# Antibody Fv variants against an Actinomycetota ATP-binding protein

Target, an ATP-binding protein from Actinomycetota (possibly one domain of it): MEIKLGIADVAREISLETEASAEELGAQLKSALADDGILEITDTKGRKVLVPARRVGFIELGSAHARPVGFGAV

Starting Fv, numbered sequentially along each chain: VH: QVQLVQSGAEVKKPGSSVKVSCKASGGSFSLYGIGWVRQAPGQGLEWMGVIVLLFDTIDYPQRFQGRVTITADESTATAYMELRSLRSDDTAVYYCARGTGIARPPSNFAYWGQGTLVTVSS VL: DIQMTQSPSSLSASVGDRVTITCRASDMIGIFLNWYQHKPGEAPKLLIYSASRLRTGVPSRFSGSGSGTDFTLTINNLQPEDFATYYCQQSSSSTSSFGGGTKVEIK

Computed backbone of the complex, before any changes:
Amino acid sequence: MEIKLGIADVAREISLETEASAEELGAQLKSALADDGILEITDTKGRKVLVPARRVGFIELGSAHARPVGFGAV
Amino acid sequence: QVQLVQSGAEVKKPGSSVKVSCKASGGSFSLYGIGWVRQAPGQGLEWMGVIVLLFDTIDYPQRFQGRVTITADESTATAYMELRSLRSDDTAVYYCARGTGIARPPSNFAYWGQGTLVTVSS
Amino acid sequence: DIQMTQSPSSLSASVGDRVTITCRASDMIGIFLNWYQHKPGEAPKLLIYSASRLRTGVPSRFSGSGSGTDFTLTINNLQPEDFATYYCQQSSSSTSSFGGGTKVEIK
């Protein structure tokens, strides 16, 4: 699933691909907010994005795009 | 598919109340905020409030504080907006709407219900 | 509550024109600004979110810019279907708000 993070006081979104479900991301954000902690998201390439939870304005879920047109594809 | 289906049109007398329902499908109901927006004839869009079950939050703009109540029933995936002490200038189309993501504050409104006409007349 | 001041309230334009609509917030809202198109008898349509992100399926002649307090919606090469009322909306604070709208009319 592709997601985009909107971060307070930053003019740039962070885009990443994750295997986490929408429910998992919601629970992670809720838990991190309660602890004034860090939202940690691991992308499908194993990279970790760490953001202070109180600075996350939104997690956009699901540009569930059709498979990208690419070399060798129809 | 995200779909928001609202209850039907209503005609009300001044001083009464109205409760509009909004049934959501096509996703996890508790994760997304359900917001309410109205448009009176010849007027702009007016934000009326939001409920987000994930965070147990309900927020209203100052002008509707005390007159509007927004609730939700997770088991039926349905949100409700009740507007009390109706006046003729409450005649409007009332929409529910939902964003594309999890948002601490109200999100964008990517998905909209079909609208519910509420007419307040003597 | 954050006030959104939108201008102009209306404008007249011809097919093919470039039009710009501005929106100003009474407080810092970062990138948390959205643009909608609204036609009579229909629900509003989200065009742009996060100030500049075009929603899938919206024509590329629509673009958004700005951050902080000052934002612009631009429509290049105006088409007959673009005559509508446009609204900005801030989604930064716990209480959202819309601008007053800009009616784009055929000249």
């Amino acid at each position: 699933m592709e997601i985009k993070l909107g971060i307070a006081d930053v003019a740039r979104e962070i885009s990443l691909e994750t295997e986490a479900s929408a429910e998992e991301l919601g629970a992670q954000l809720k838990s991190a907010l309660a602890d004034d902690g860090i939202l940690e998201i691991t992308d499908t390439k194993g990279r970790k994005v760490l953001v202070p939870a109180r600075r996350v304005g939104f997690i956009e879920l699901g540009s569930a795009h059709a498979r990208p047109v690419g070399f060798g594809a129809v | 598919q995200v779909q928001l289906v609202q209850s039907g049109a209503e005609v009300k007398k001044p001083g009464s109340s109205v409760k509009v329902s909004c049934k959501a499908s096509g996703g996890s109901f508790s994760l997304y905020g359900i917001g309410w927006v109205r448009q009176a004839p010849g007027q702009g869009l007016e934000w009326m409030g939001v409920i987000v079950l994930l965070f147990d939050t309900i927020d209203y703009p100052q002008r509707f504080q005390g007159r509007v109540t927004i609730t939700a029933d997770e088991s039926t995936a349905t949100a409700y907006m009740e507007l009390r002490s109706l006046r003729s200038d409450d005649t409007a189309v009332y929409y529910c709407a939902r964003g594309t993501g999890i948002a601490r504050p109200p999100s964008n409104f990517a998905y909209w219900g079909q609208g519910t006409l509420v007419t307040v007349s003597s | 509550d954050i006030q959104m001041t939108q201008s102009p309230s209306s404008l007249s334009a011809s097919v093919g024109d470039r039009v710009t609509i501005t929106c100003r917030a009474s407080d810092m809202i970062g990138i948390f600004l959205n643009w909608y198109q609204h036609k009579p008898g229909e629900a509003p349509k989200l065009l742009i979110y996060s100030a500049s992100r075009l929603r899938t399926g919206v024509p590329s002649r629509f673009s958004g810019s700005g951050s902080g307090t000052d934002f612009t919606l631009t429509i290049n090469n105006l088409q007959p279907e673009d005559f509508a009322t446009y609204y900005c909306q801030q989604s930064s604070s716990s209480t959202s708000s819309f601008g007053g709208g800009t009616k784009v009319e055929i000249k």

Every structure here, and every gain, loss or tie, is computed rather than measured.

## 1. Heavy Phe55 to Leu, heavy Thr100 to Ile

Heavy Phe55 rests against target Leu29, Lys30 and Leu33, while heavy Thr100 grazes target Glu60 and Leu61. Would this variant outcompete the starting design?

Result: Plausibly not; they are predicted to be evenly matched. Heavy Ile100 meets target Glu60, but heavy Leu55, Tyr32 and Ile102 lose target Leu29, Leu61 and Leu25, respectively. Gains and losses may cancel. Only improvements carry forward, so the start remains the running best.

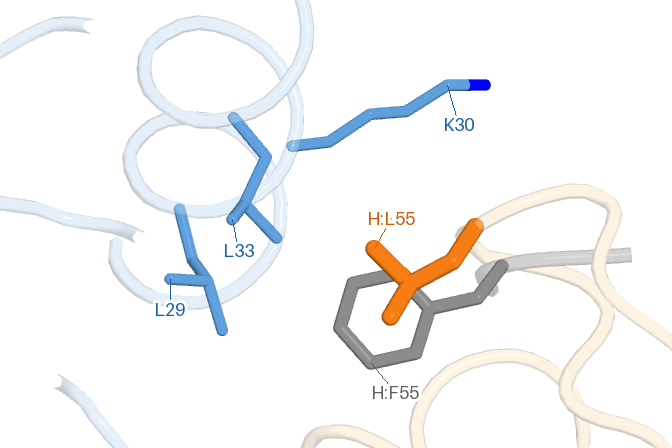
Heavy Phe55 to Leu beside target Leu29, Lys30 and Leu33, with the old side chain gray, the new one orange and the target blue. Here and below, any dashes link polar atoms that lie close in one sampled model; the text counts only contacts that most of the models share.

## 2. Heavy Asp56 to Tyr, heavy Thr100 to Trp

Heavy Asp56 forms a salt bridge with target Lys30, and heavy Thr100 brushes target Glu60 and Leu61. Do these swaps improve binding?

Result: No, predicted binding worsens. No reliable pose emerges, but tyrosine cannot supply the bridge's negative charge, and tryptophan may be too bulky.

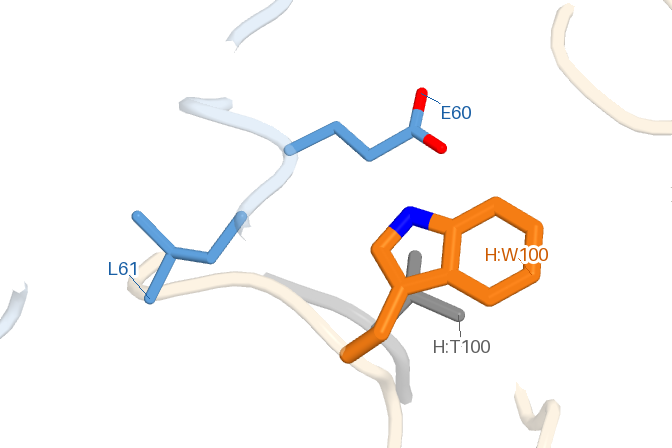
Heavy Thr100 to Trp, overlaid near target Glu60 and Leu61.

## 3. Heavy Leu31 to Phe, heavy Ile102 to His

Heavy Leu31 touches target Ala22 and Glu23. Heavy Ile102 contacts target Leu25 and Leu61 and shares a backbone hydrogen bond with target Ile59. Is it true that this variant binds more poorly than the running best?

Result: Yes, it is predicted to. Its placement is uncertain, though polar histidine plausibly suits the target's leucines less well than isoleucine does.

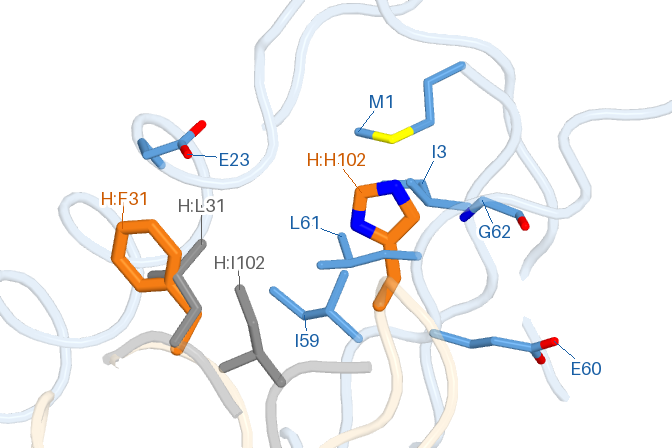
Heavy Ile102 to His and Leu31 to Phe, overlaid near target Glu23, Ile59 and Leu61.

## 4. Heavy Leu54 to Glu, light Thr56 to His

Heavy Leu54 lies against target Gly26 and Lys30, and its backbone hydrogen-bonds to that lysine. Light Thr56 has no consistent contact. Does this variant retain less affinity than the running best?

Result: Yes, it is expected to retain less. The pose is unresolved. Burying a charge against the target helix may be costly even with lysine nearby.

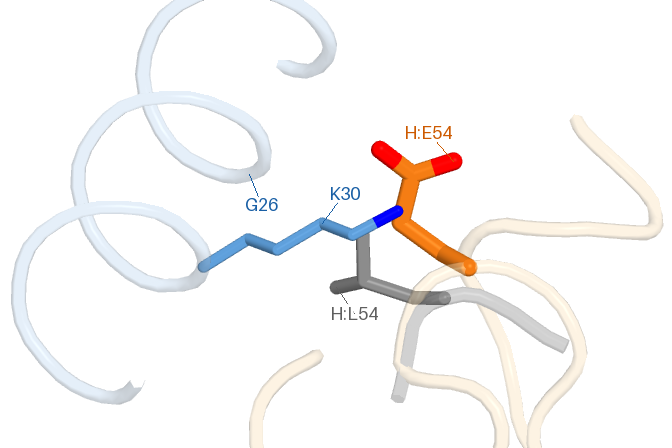
Heavy Leu54 to Glu beside target Gly26 and Lys30.

## 5. Heavy Gly101 to Phe, heavy Arg104 to Tyr

Heavy Gly101 skims target Ile59, Glu60 and Leu61. Heavy Arg104 touches target Leu33 and pairs backbones with target Gly57. Would this variant outcompete the running best?

Result: No, it is predicted to lose. Without a dependable pose, one guess is that the rings keep CDR-H3 from lying close along the target strand.

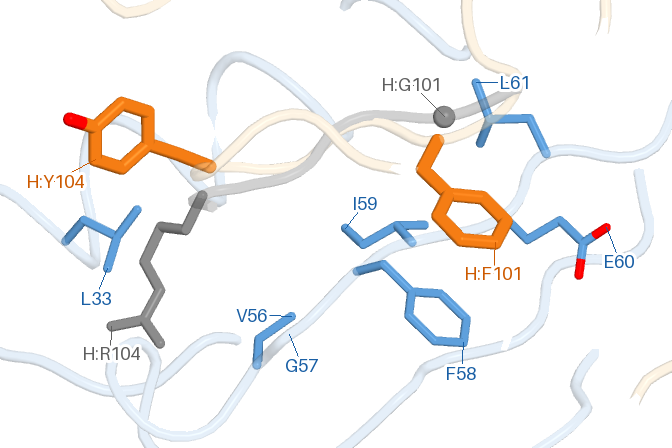
Heavy Gly101 to Phe and Arg104 to Tyr beside target Leu33 and Val56 through Leu61.

## 6. Heavy Asp56 to Ser, light Arg53 to Ile

Heavy Asp56 makes a salt bridge to target Lys30. Light Arg53 makes one to target Glu13 and touches target Lys4. Do these swaps strengthen binding?

Result: No, computed binding falls, with no clear pose. Both swaps remove bridging charges. Variant 2 also gives up heavy Asp56, hinting that this residue matters, though neither variant isolates it.

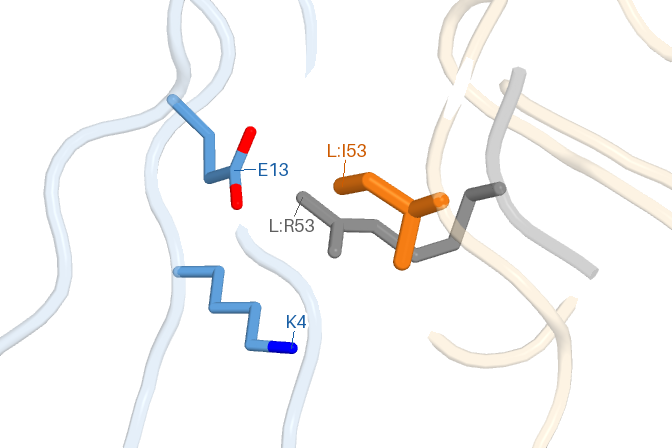
Light Arg53 to Ile beside target Lys4 and Glu13.

## 7. Heavy Leu54 to Tyr, heavy Phe55 to Ser

Together, these CDR-H2 residues cover the target helix at Gly26, Leu29, Lys30 and Leu33. Is this variant a poorer binder than the running best?

Result: Yes, it is modelled as poorer. The new contacts are uncertain, but serine probably leaves the target's leucines uncovered, and a neighboring tyrosine may not compensate.

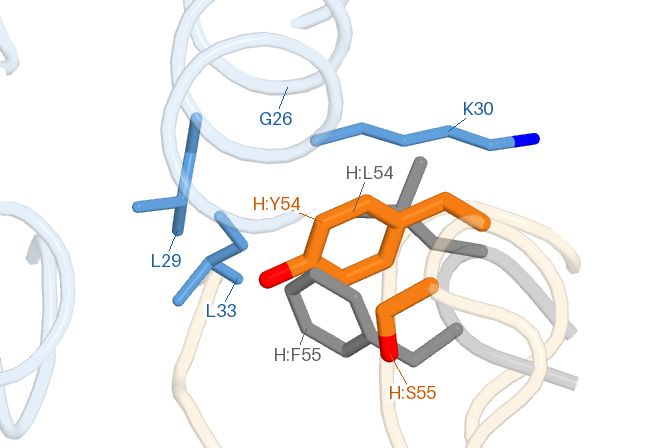
Heavy Leu54 to Tyr and Phe55 to Ser beside target Gly26, Leu29, Lys30 and Leu33.

## 8. Heavy Leu31 to Ile, heavy Phe55 to Trp

Heavy Leu31 meets target Ala22 and Glu23, and heavy Phe55 meets target Leu29, Lys30 and Leu33. Does this variant hold less affinity than the running best?

Result: Yes, predicted affinity drops, and no pose is trustworthy. Both swaps preserve hydrophobic character, suggesting that shape also matters along this helix.

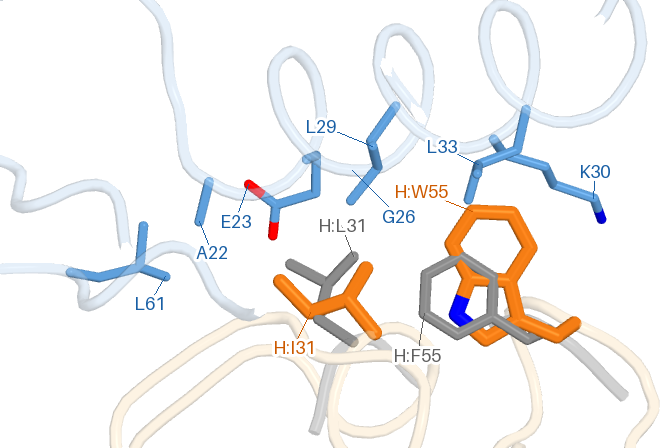
Heavy Phe55 to Trp and Leu31 to Ile beside target Ala22, Glu23, Leu29, Lys30 and Leu33.

## 9. Heavy Thr100 to Val, light Phe32 to Trp

Heavy Thr100 grazes target Glu60 and Leu61. Light Phe32 covers target Gly6, Ile7, Ala8, Gly57 and Phe58. Would this variant outcompete the running best?

Result: Yes, it is predicted to, and both swaps carry forward. Heavy Val100 sits against target Glu60, and light Trp32 covers the same patch as before. Light Tyr49 gains target Phe58, while light Ser50 loses target Glu13. A broader ring may suit the exposed surface around the glycines, and valine's methyl may fit better than threonine's hydroxyl; their contributions cannot be separated.

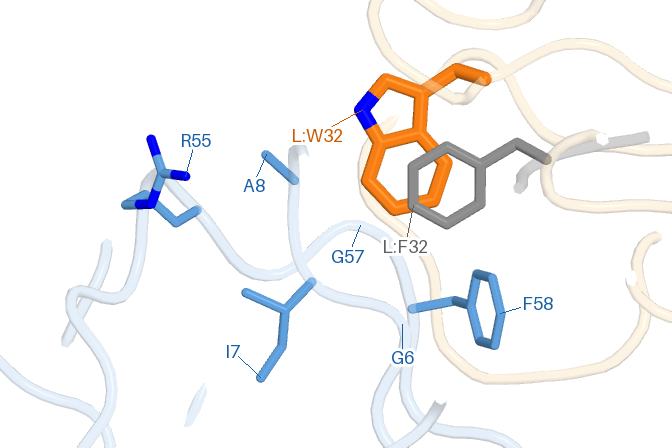
Light Phe32 to Trp beside target Gly6, Ile7, Ala8, Gly57 and Phe58.

## 10. Heavy Leu31 to Gln, heavy Gly101 to Asn

Heavy Leu31 contacts target Ala22 and Glu23, while heavy Gly101 skims target Ile59 and Glu60. Do these swaps improve on the running best, now variant 9?

Result: No, predicted binding is far worse, with no settled pose. Glutamine may weaken nonpolar contact with the helix, and asparagine may crowd the strand.

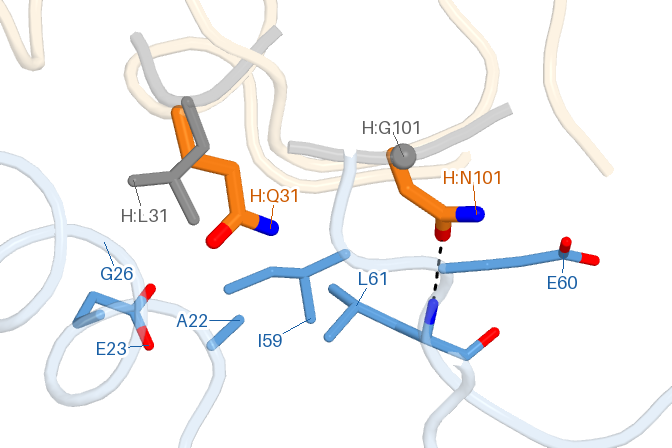
Heavy Leu31 to Gln and Gly101 to Asn beside target Ala22, Glu23, Ile59 and Glu60.

## 11. Heavy Leu31 to Ile, heavy Arg104 to Phe

Heavy Leu31 touches target Ala22 and Glu23. Heavy Arg104 rests on target Leu33 and hydrogen-bonds to the backbone of target Arg54, Val56 and Gly57. Is it true that this variant binds more poorly?

Result: Yes, far more poorly in the prediction. The pose is unclear, but a phenyl ring cannot donate arginine's side-chain hydrogen bonds, which plausibly contributes.

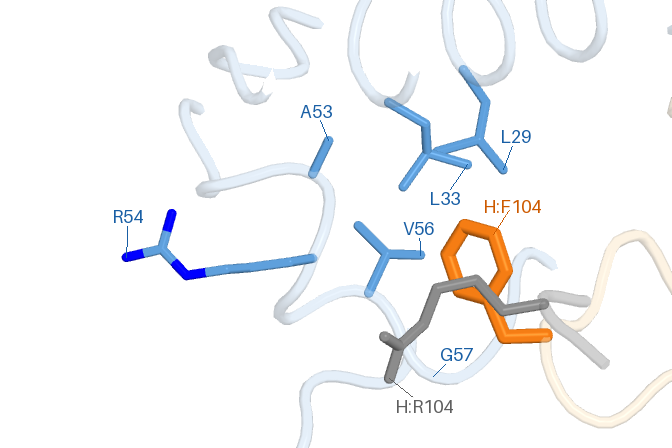
Heavy Arg104 to Phe beside target Leu33, Arg54, Val56 and Gly57.

## 12. Heavy Tyr32 to Trp, light Arg53 to Thr

Heavy Tyr32 just reaches target Leu61, and light Arg53 forms a salt bridge with target Glu13. Does this variant retain less affinity than the running best?

Result: Yes, its computed affinity is lower. Heavy Trp32 settles against target Leu61. Light Thr53 touches target Glu13 without the bridge, and light Tyr49 gains a hydrogen bond to that glutamate. These contacts do not clearly explain the loss.

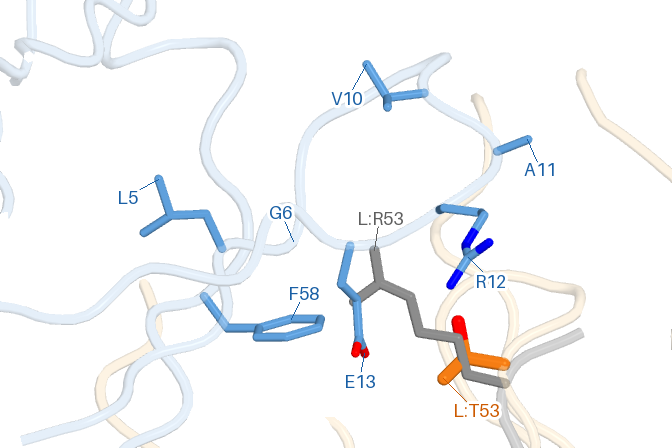
Light Arg53 to Thr beside target Val10 through Glu13.

## 13. Heavy Phe55 to Trp, light Arg53 to Tyr

Heavy Phe55 lies on target Leu29, Lys30 and Leu33, and light Arg53 pairs with target Glu13. Would this variant outcompete the running best?

Result: No, it is expected to lose. Heavy Trp55 keeps the helix contacts. Light Tyr53 lies along target Val10 through Glu13 and hydrogen-bonds to the backbone of target Ile7 and Val10. However, light Trp32 loses target Gly6 and Ile7, and heavy Arg104 loses its backbone bond to target Gly57. The new rings may displace these other contacts.

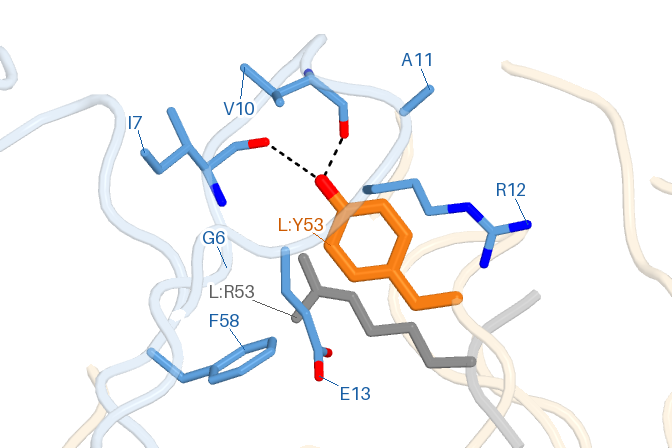
Light Arg53 to Tyr beside target Ile7 and Val10 through Glu13.

## 14. Heavy Leu31 to Ile, heavy Arg104 to Lys

Heavy Leu31 meets target Ala22 and Glu23. Heavy Arg104 engages target Leu33 and the backbone of target Arg54, Val56 and Gly57. Do these swaps make binding better?

Result: No, modelled binding weakens. Heavy Ile31 loses target Glu23, and heavy Lys104 keeps everything except the bond to target Val56. The drop is milder than in variant 11, which shares heavy Ile31, suggesting that lysine mimics arginine better than phenylalanine does.

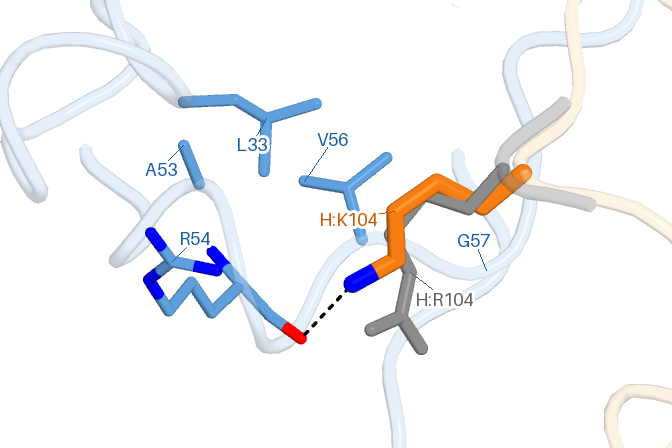
Heavy Arg104 to Lys beside target Leu33, Arg54, Val56 and Gly57.

## 15. Light Ser50 to Thr, light Arg53 to Leu

Light Ser50 brushes target Phe58, and light Arg53 makes its salt bridge to target Glu13. Is this variant a poorer binder than the running best?

Result: No, it is predicted to bind more strongly, and both swaps carry forward. Light Leu53 nestles against target Gly6, Ala11, Arg12 and Phe58, while light Thr50 grazes target Ala8 and Gly57. Light Tyr49 gains a hydrogen bond to target Glu13, though heavy Arg104 loses those to target Val56 and Gly57. A shorter, nonpolar residue at light position 53 may help CDR-L2 settle against the target.

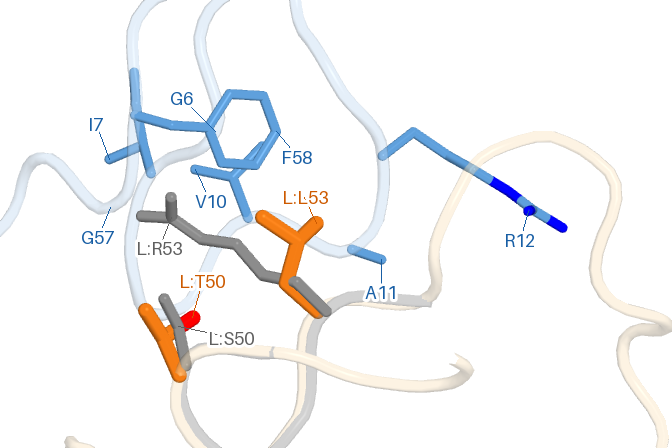
Light Arg53 to Leu and Ser50 to Thr, overlaid near target Gly6, Ala11, Arg12 and Phe58.

## 16. Heavy Val100 to Ile, heavy Gly101 to Thr

Heavy Val100 contacts target Phe58 and Glu60, and heavy Gly101 skims target Phe58 through Glu60. Does this variant hold less affinity than the running best, now variant 15?

Result: Yes, it is predicted to hold less. Heavy Thr101 presses on that strand, heavy Ile100 keeps only target Glu60, and the pose shifts. Heavy Ile102 trades target Gly26 for Ile59, and heavy Arg104 gains bonds to the target backbone. Heavy Asp56 loses its salt bridge, and heavy Ala103 loses target Phe58. Added bulk plausibly levers the binder out of position.

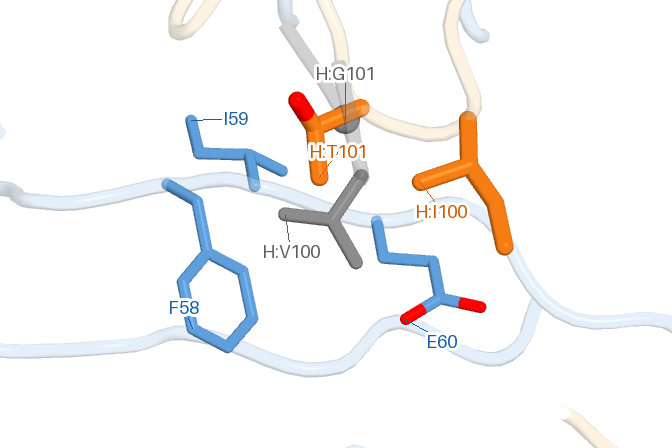
Heavy Gly101 to Thr and Val100 to Ile beside target Phe58, Ile59 and Glu60.

## 17. Heavy Leu54 to Val, heavy Ala103 to Ser

Heavy Leu54 covers target Gly26, and its backbone bonds to target Lys30. Heavy Ala103 touches target Phe58. Would this variant outcompete the running best?

Result: No, it is predicted to lose. Heavy Val54 keeps the bond but misses target Gly26, while heavy Ser103 still meets target Phe58. Either shorter reach or a hydroxyl against a nonpolar ring could be responsible.

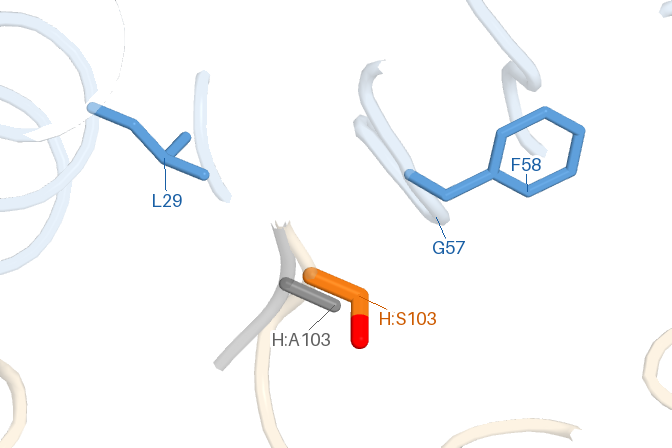
Heavy Ala103 to Ser beside target Leu29, Gly57 and Phe58.

## 18. Light Ile31 to Tyr, light Leu53 to Ala

Light Ile31 touches target Ala8, and light Leu53 contacts target Gly6, Ala11, Arg12 and Phe58. Do these swaps improve binding?

Result: Yes, predicted binding goes up, and both are kept. Light Tyr31 retains target Ala8 and hydrogen-bonds to the backbone of target Arg54. Light Ala53 only grazes target Ile7, Val10 and Ala11. Light Tyr49 trades its bond to target Glu13 for contact with target Gly6, light Thr50 settles on target Ala8, and light Arg55 gains a salt bridge to target Glu13. Tyrosine's reach, the room left by alanine, or both may help.

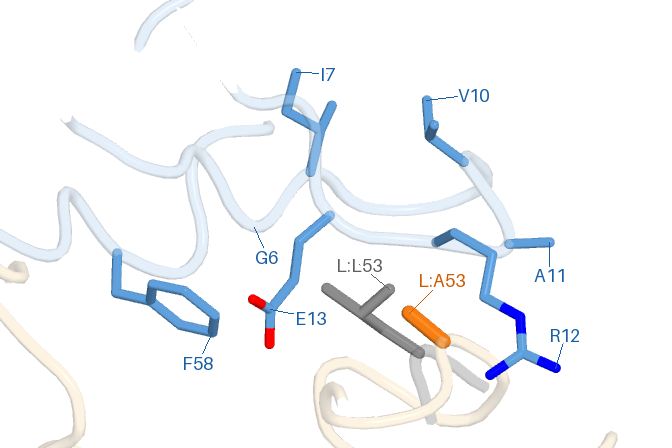
Light Leu53 to Ala beside target Gly6, Ile7, Val10, Ala11 and Phe58.

## What this target wants from a binder

The overall best is variant 18: VH: QVQLVQSGAEVKKPGSSVKVSCKASGGSFSLYGIGWVRQAPGQGLEWMGVIVLLFDTIDYPQRFQGRVTITADESTATAYMELRSLRSDDTAVYYCARGVGIARPPSNFAYWGQGTLVTVSS VL: DIQMTQSPSSLSASVGDRVTITCRASDMIGYWLNWYQHKPGEAPKLLIYTASALRTGVPSRFSGSGSGTDFTLTINNLQPEDFATYYCQQSSSSTSSFGGGTKVEIK

It carries heavy Thr100 to Val and light Ile31 to Tyr, Phe32 to Trp, Ser50 to Thr and Arg53 to Ala. It is predicted to bind far better than the start, with moderate confidence in the interface.

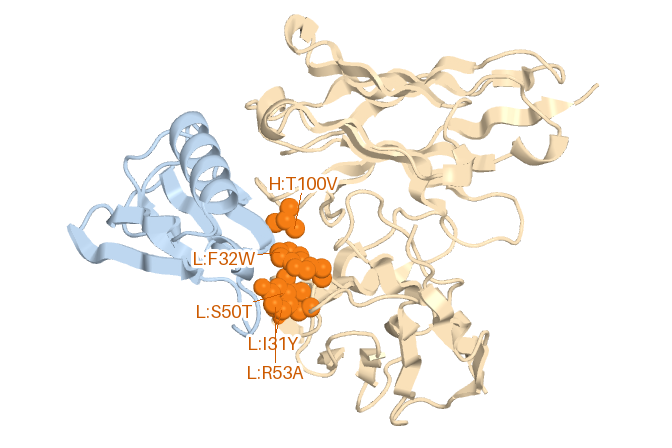
The final complex, with the target pale blue, the binder pale orange and side chains that differ from the start as orange spheres.

The swaps are all paired, so preferences at single positions are inferences. Along the target helix, the predictions favor keeping hydrophobic heavy Leu31, Leu54 and Phe55, with acidic heavy Asp56 facing target Lys30. Around the target strand from Gly57 to Leu61, they favor compact heavy Val100, Gly101 and Ala103 and nonpolar heavy Ile102, with heavy Arg104 reaching target Leu33.

On the light chain, they favor aromatic residues at 31 and 32, although Trp32 is not among the final modelled contacts. They also favor threonine at 50 and a small nonpolar residue at 53. In that arrangement, light Tyr49 covers target Gly6 and Phe58, and light Arg55 pairs with target Glu13 and Glu60.

The predictions disfavor adding a side chain at heavy 101, placing a ring at heavy 104, removing the charge at heavy 56, and making the heavy chain's hydrophobic contacts polar or bulkier.